Biochemist: How does a small binder grip a surface that mixes greasy side chains with charges and exposed backbone? It has to cover the first while paying for any water it strips from the rest. Our target is the ribosomal silencing factor RsfS from Actinomycetes.

Target sequence: MTASERAIELARAGAAAAAEVKATTIEAIDVSDRLIISDVFLIVTGSSEPQINAIVRTVENALVDMGAKRLRREGLGYDAGWVLLDYGELVVHVQGEEEYEEYALPKLWAGAPKIDLGLTNEELGLGEETDTATPRASLSEPDTV

Starting minibinder: MSELKRLQLEVMRENPGISNQGLILFAAGDPEEIEDLPPEFREKFEDVRRAAREVLEKRRRAQ

Folding the sequences together gives this model.
Amino acid sequence: MTASERAIELARAGAAAAAEVKATTIEAIDVSDRLIISDVFLIVTGSSEPQINAIVRTVENALVDMGAKRLRREGLGYDAGWVLLDYGELVVHVQGEEEYEEYALPKLWAGAPKIDLGLTNEELGLGEETDTATPRASLSEPDTV
Amino acid sequence: MSELKRLQLEVMRENPGISNQGLILFAAGDPEEIEDLPPEFREKFEDVRRAAREVLEKRRRAQ
Repeated sequence: MTASERAIELARAGAAAAAEVKATTIEAIDVSDRLIISDVFLIVTGSSEPQINAIVRTVENALVDMGAKRLRREGLGYDAGWVLLDYGELVVHVQGEEEYEEYALPKLWAGAPKIDLGLTNEELGLGEETDTATPRASLSEPDTV
Repeated sequence: MSELKRLQLEVMRENPGISNQGLILFAAGDPEEIEDLPPEFREKFEDVRRAAREVLEKRRRAQ
């Protein structure tokens, strides 16, 4: 359990930036139980290659403003189907809608706890289903100092 | 540290060129049997799976 608080702060900043450019879907998951290289995935989908590029740019700018440094960038060569931005404790994934729906990381990581990004369901690209009332139960209490 | 995370760390040490995308596919692991990956993703997954098998075999011989 237990993504770092810094990783969650970075994920929320990236999510807000992605929402500004009207990303199709935005979600974050705690992968710290199973993955050594990072604590949090921020997963964002775009509707076209130009929008994927815009999402990447705005997320990178927001994370620079938070003092984060990108350690590396990876992408599959299939028309930018999956761009990976590695910030260490946070990894940002920007995917096309088809890649997200068919084989996407949320399906592969379905057991991972969701992280509350502080966005509305509309901004996240979700219908009316929300469990924002329980995200704090999947983390240590947010008020533990 | 979990055994899965220790395996990932050792794979990375033995294989400096291994991709983060490959490790991510590998660490998603077992709950659904990763059979339906697109070909490009499967290649990255297979690279890590092969590296992990080698690490596990070395551990068994060392015991």

Structural biologist: Every structure and binding effect we discuss is inferred by computation, not observed. The binder's first helix lies along the target's S32–I37 loop, its second reaches the strands and W109, and its fourth meets L76, W82 and Y103. Each round changes the working design, the best binder so far.

Biochemist: What do Q21M, E40R and F41M do?

Structural biologist: Predicted binding is about the same, so none is kept. Binder M21 still meets the target's W82 but gives up glutamine's hydrogen bonds. Binder R40 and M41 both lose the target's L76. The contacts don't explain why this costs so little.

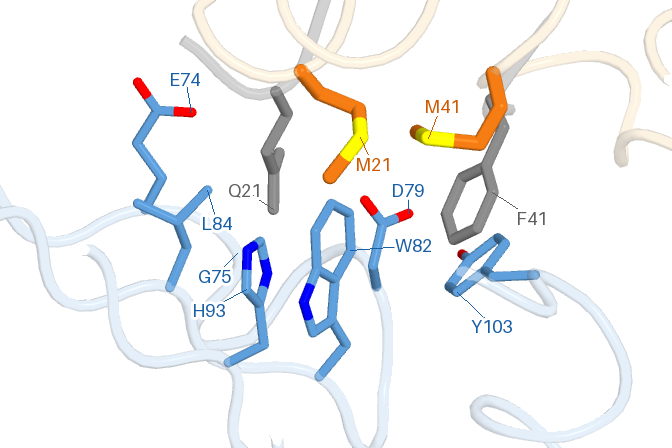
Q21M and F41M near target E74, W82 and Y103, with old side chains gray, new ones orange and target residues blue. In every panel, a dashed line is a polar contact in that particular model; a bond that most other predictions lack is treated as absent in the text.

Biochemist: And G29V with L37R?

Structural biologist: That pair comes out behind in the prediction. Binder V29 reaches the target's L108, and R37, replacing an unengaged leucine, hydrogen-bonds to the target's E102 backbone. Those gains leave the setback unexplained.

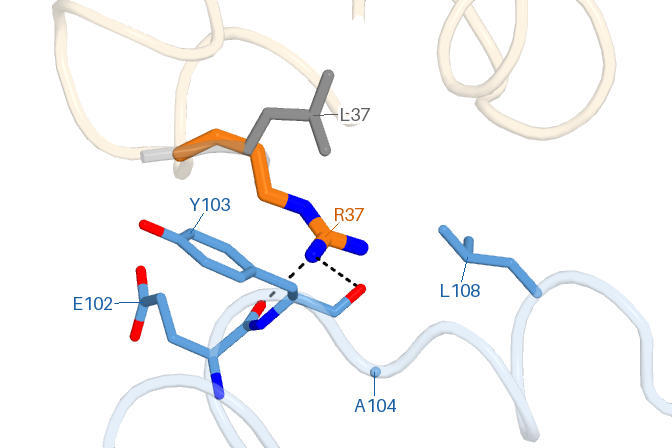
L37R beside target E102, Y103 and A104.

Biochemist: How about S2E, L9A and L37F?

Structural biologist: The predicted effect is negative. Binder F37 finds the target's Y103 and L108, but E2 has no lasting partner, A9 only grazes the target's I36, and binder M1 loses I36. A looser first helix may outweigh the new aromatic contact.

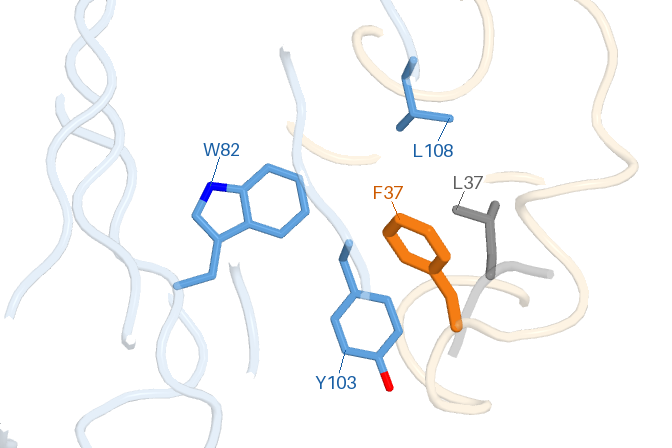
L37F with target W82, Y103 and L108.

Biochemist: What about N20T and Q21M?

Structural biologist: Predicted binding is stronger, and both enter the working design. Like asparagine, binder T20 hydrogen-bonds to the target's D86, but it also nestles against that residue while leaving R72. Binder M21 trades a hydrogen bond to the target's W82 backbone for a nonpolar side chain against W82 and L84. Both backbone bonds to the target's E74 survive. The pair plausibly suits a greasy patch with an acidic edge.

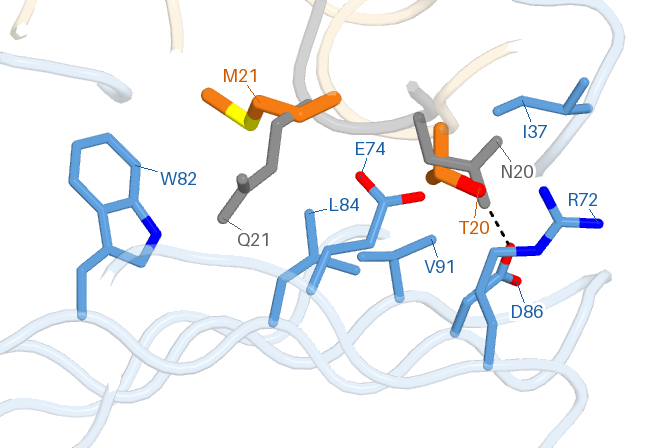
N20T and Q21M among target E74, W82, L84 and D86.

Biochemist: Suppose we add G29V, E40R and F41M?

Structural biologist: The design falls far behind in the prediction. Binder M41 meets Y103 instead of the target's G75, L76 and W82, while R40 and P38 lose their hold on L76. V29 merely brushes the target's L108. Uncovering the L76 patch probably hurts.

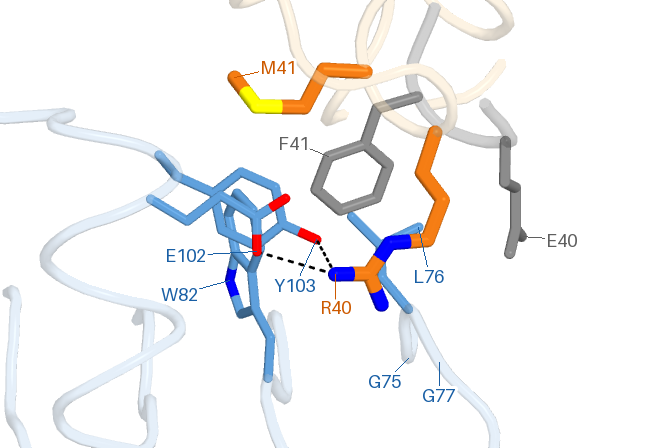
F41M and E40R near target L76, W82 and Y103.

Biochemist: And just G29V and E40R?

Structural biologist: The predicted effect is again strongly negative, so the drop doesn't require F41M. Binder R40 adds a bond to the target's L76 backbone, but V29 finds no partner, and nearby A27 loses the target's R34 and W109. Valine may distort a turn that glycine accommodates.

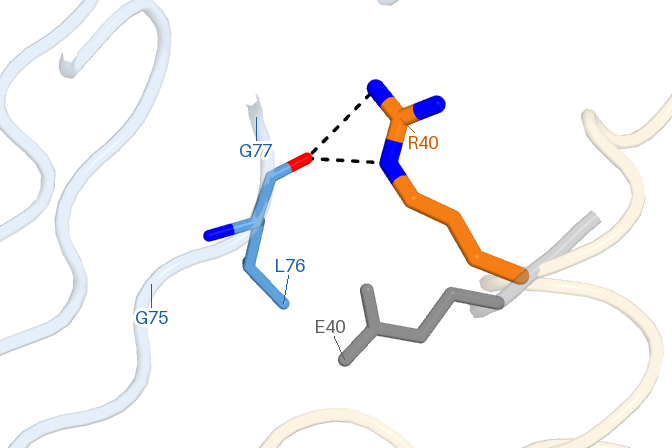
E40R beside target G75, L76 and G77.

Biochemist: What happens with E33Q and F41H?

Structural biologist: Predicted binding is much weaker. Binder Q33, like glutamate, only skims the target's K107 and L108. H41 retains the target's L76 and W82 but loses G75. A polar ring may be a poor cover for that hydrophobic patch.

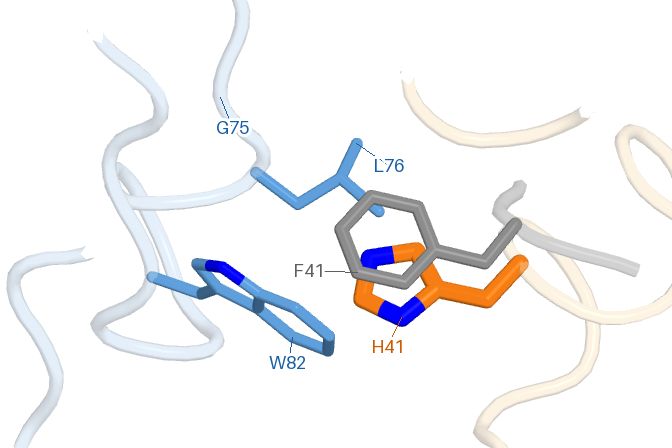
F41H against target G75, L76 and W82.

Biochemist: L23I together with G29V?

Structural biologist: They are predicted to be highly damaging. Binder I23 meets the target's I37 as leucine does, and V29 hardly reaches the target's L108. Binder T20 loses I37, and A27 loses the target's W109. Two side chains branched close to the backbone may unsettle the second helix.

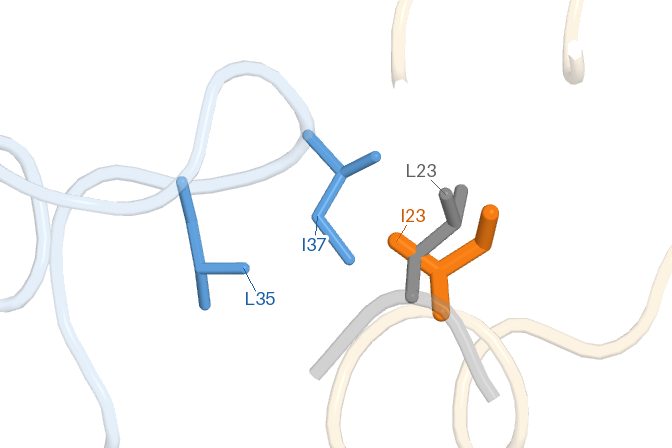
L23I near target L35 and I37.

Biochemist: How do Q8L and A27V fare?

Structural biologist: They come out far behind in the prediction. Binder Q8 hydrogen-bonds to the backbone of the target's R34 and I36, which leucine's side chain cannot do. V27 keeps the target's L35 but loses W109 and alanine's backbone bond to R34. This loop seems to need polar partners and a close approach.

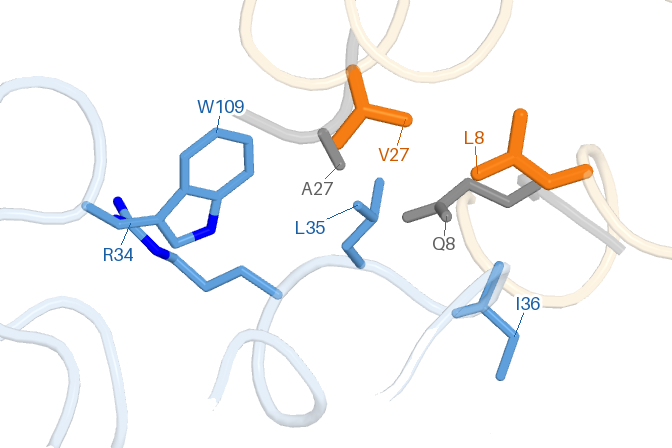
Q8L and A27V with target R34, L35, I36 and W109.

Biochemist: What of I24H and E40F?

Structural biologist: The predicted effect is sharply negative. Binder H24 gains the target's V91 and a hydrogen bond to H93 but loses W109, and binder M21 loses its bond to the target's E74. F40 contacts the target's L76, as glutamate does. One new bond may not repay burying a polar ring.

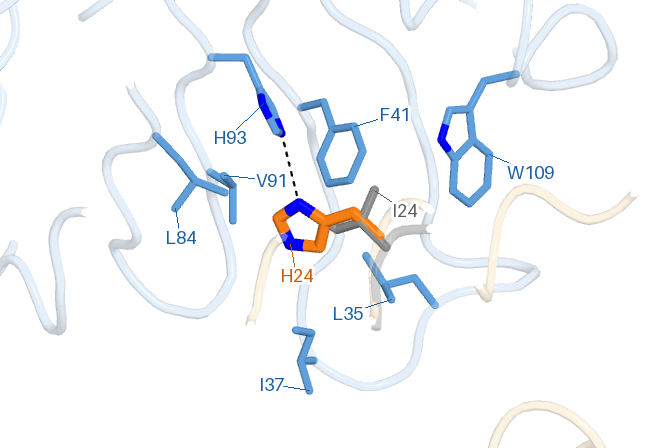
I24H among target F41, V91, H93 and W109.

Biochemist: And L4M with L23F?

Structural biologist: Predicted binding is far weaker. Binder M4 slackens leucine's contact with the target's R34, and A27 loses its bond there. F23 still meets the target's I37, while binder T20 no longer does. The larger ring may push the loop away.

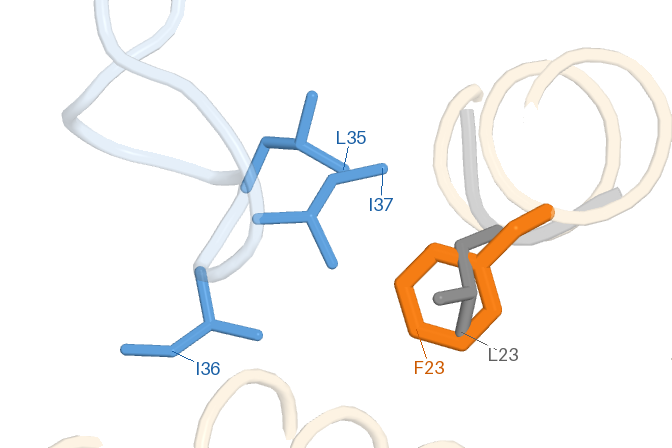
L23F beside target L35, I36 and I37.

Biochemist: What do T20I and E40K bring?

Structural biologist: That design comes out behind in the prediction. Binder I20 touches the target's I37 and R72 but has no hydroxyl for D86, and the backbone bonds to the target's E74 vanish. K40 drifts off the target's L76. Position 20 probably benefits from a hydrogen-bond donor.

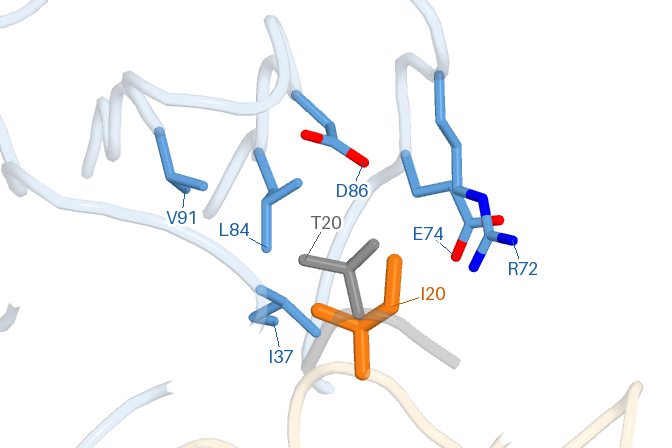
T20I near target I37, E74 and D86.

Biochemist: How about L9I and D36E?

Structural biologist: They are predicted to be tolerated, with no clear gain, so the working design stands. Binder I9 sits more snugly against the target's I36, while E36, like aspartate, only grazes the target's Y103. Both changes preserve the original chemistry.

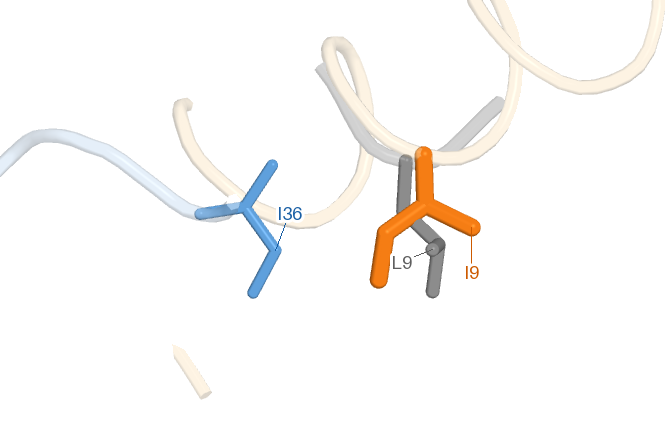
L9I next to target I36.

Biochemist: What about I24V, G29V and D30N?

Structural biologist: This combination comes out ahead in the prediction and is carried forward. The smaller binder V24 keeps the target's F41 but releases L35 and W109. V29 now rests against the target's R34 and W109, and N30, replacing an unengaged aspartate, bonds to the target's K107 backbone. Both form backbone-to-backbone bonds with the target's L108. Every earlier design with G29V falls behind, so its partners probably matter: trimming position 24 may make room, and a neutral amide suits backbone carbonyls better than an acid does.

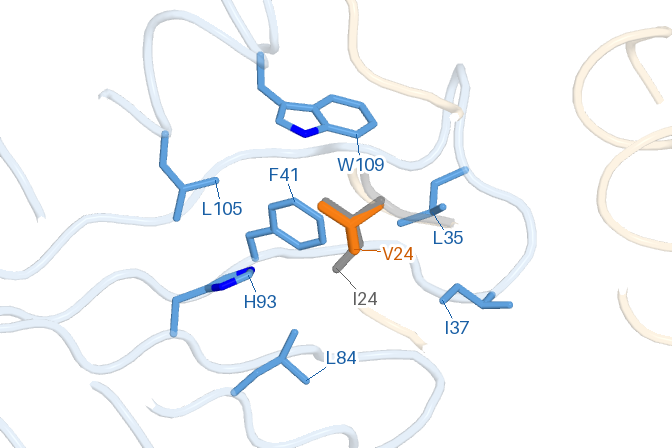
I24V among target L35, F41 and W109.

Biochemist: And A27Y, E33D and D36F?

Structural biologist: They are predicted to be severely damaging. Binder Y27 loses the target's R34 and W109, the shorter D33 loses the target's L108, and F36 scarcely engages. A new salt bridge from binder K44 to the target's E74 doesn't rescue the design. As with valine, position 27 seems short of space.

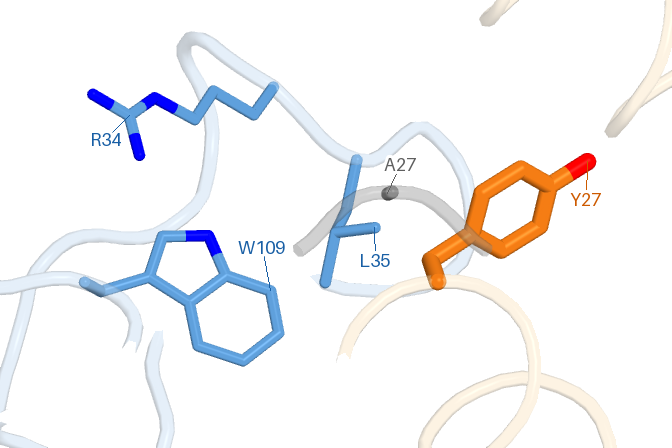
A27Y with target R34, L35 and W109.

Biochemist: What follows from L37R and F41M?

Structural biologist: Predicted binding is much stronger, and both join the working design. Binder L37 by now touches the target's W82 and Y103. Arginine leaves W82, lies along Y103 and A104, and bonds to the target's E102 backbone. Binder M41 trades the target's G75 for Y103 while holding L76 and W82. Neither change features in an earlier gain, so they may depend on each other or on the remodelled binder loop.

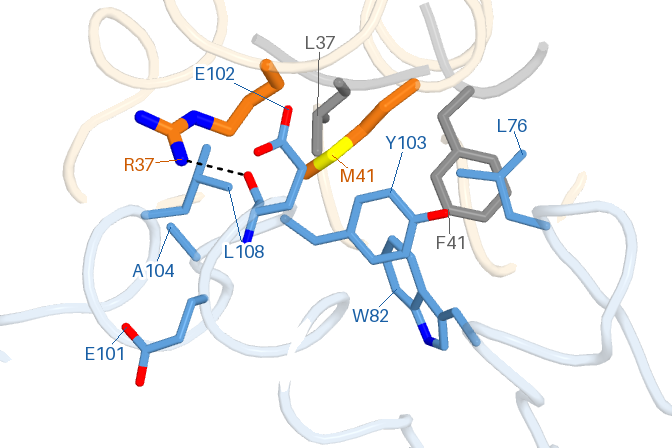
F41M and L37R near target L76, W82, E102 and Y103.

Biochemist: What about Q8S, A28W and N30H?

Structural biologist: The predicted effect is heavily negative. Binder S8 lacks glutamine's bonds to the target's loop, and H30 loses asparagine's bonds around the target's L108. W28 reaches the target's V31 and F41 but gives up W109 and the backbone bond to R34. Added bulk apparently cannot replace those hydrogen bonds.

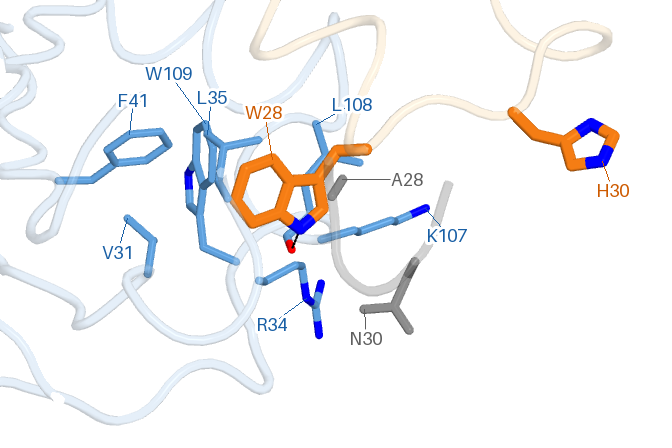
A28W and N30H near target R34, F41, L108 and W109.

Biochemist: Which design is best overall?

Structural biologist: The one carrying N20T, Q21M, I24V, G29V, D30N, L37R and F41M. It comes out far ahead of the start in the prediction, with a confidently modelled interface.

Final binder: MSELKRLQLEVMRENPGISTMGLVLFAAVNPEEIEDRPPEMREKFEDVRRAAREVLEKRRRAQ

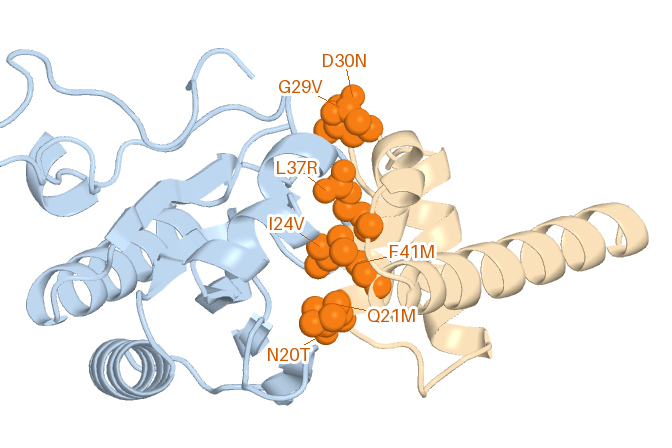
The whole final complex, with the target pale blue, the binder pale orange and side chains that differ from the start as orange spheres.

Biochemist: So what does this target want?

Structural biologist: The predictions favor hydrogen bonds to exposed backbone beside closely fitted nonpolar groups, though these changes come in combinations and individual credit is uncertain. For the target's S32–I37 loop, that means binder K5 and Q8 as polar partners, with leucines at 4 and 23. Its strands suit a small donor at binder position 20, facing D86, and methionine at 21 over W82 and L84. Around the target's L108 and W109, the favored binder has alanines at 27 and 28, with V24, V29 and N30 together. Binder R37 and M41 then cover the target's E102 backbone, Y103, L76 and W82.

The predictions discourage bulk at binder positions 27 and 28, histidine at 24, 30 or 41, removing the amide at 8, and G29V without its partners. Replacing binder E40 never features in a gain. Above all, they disfavor buying new contacts at the expense of existing backbone hydrogen bonds.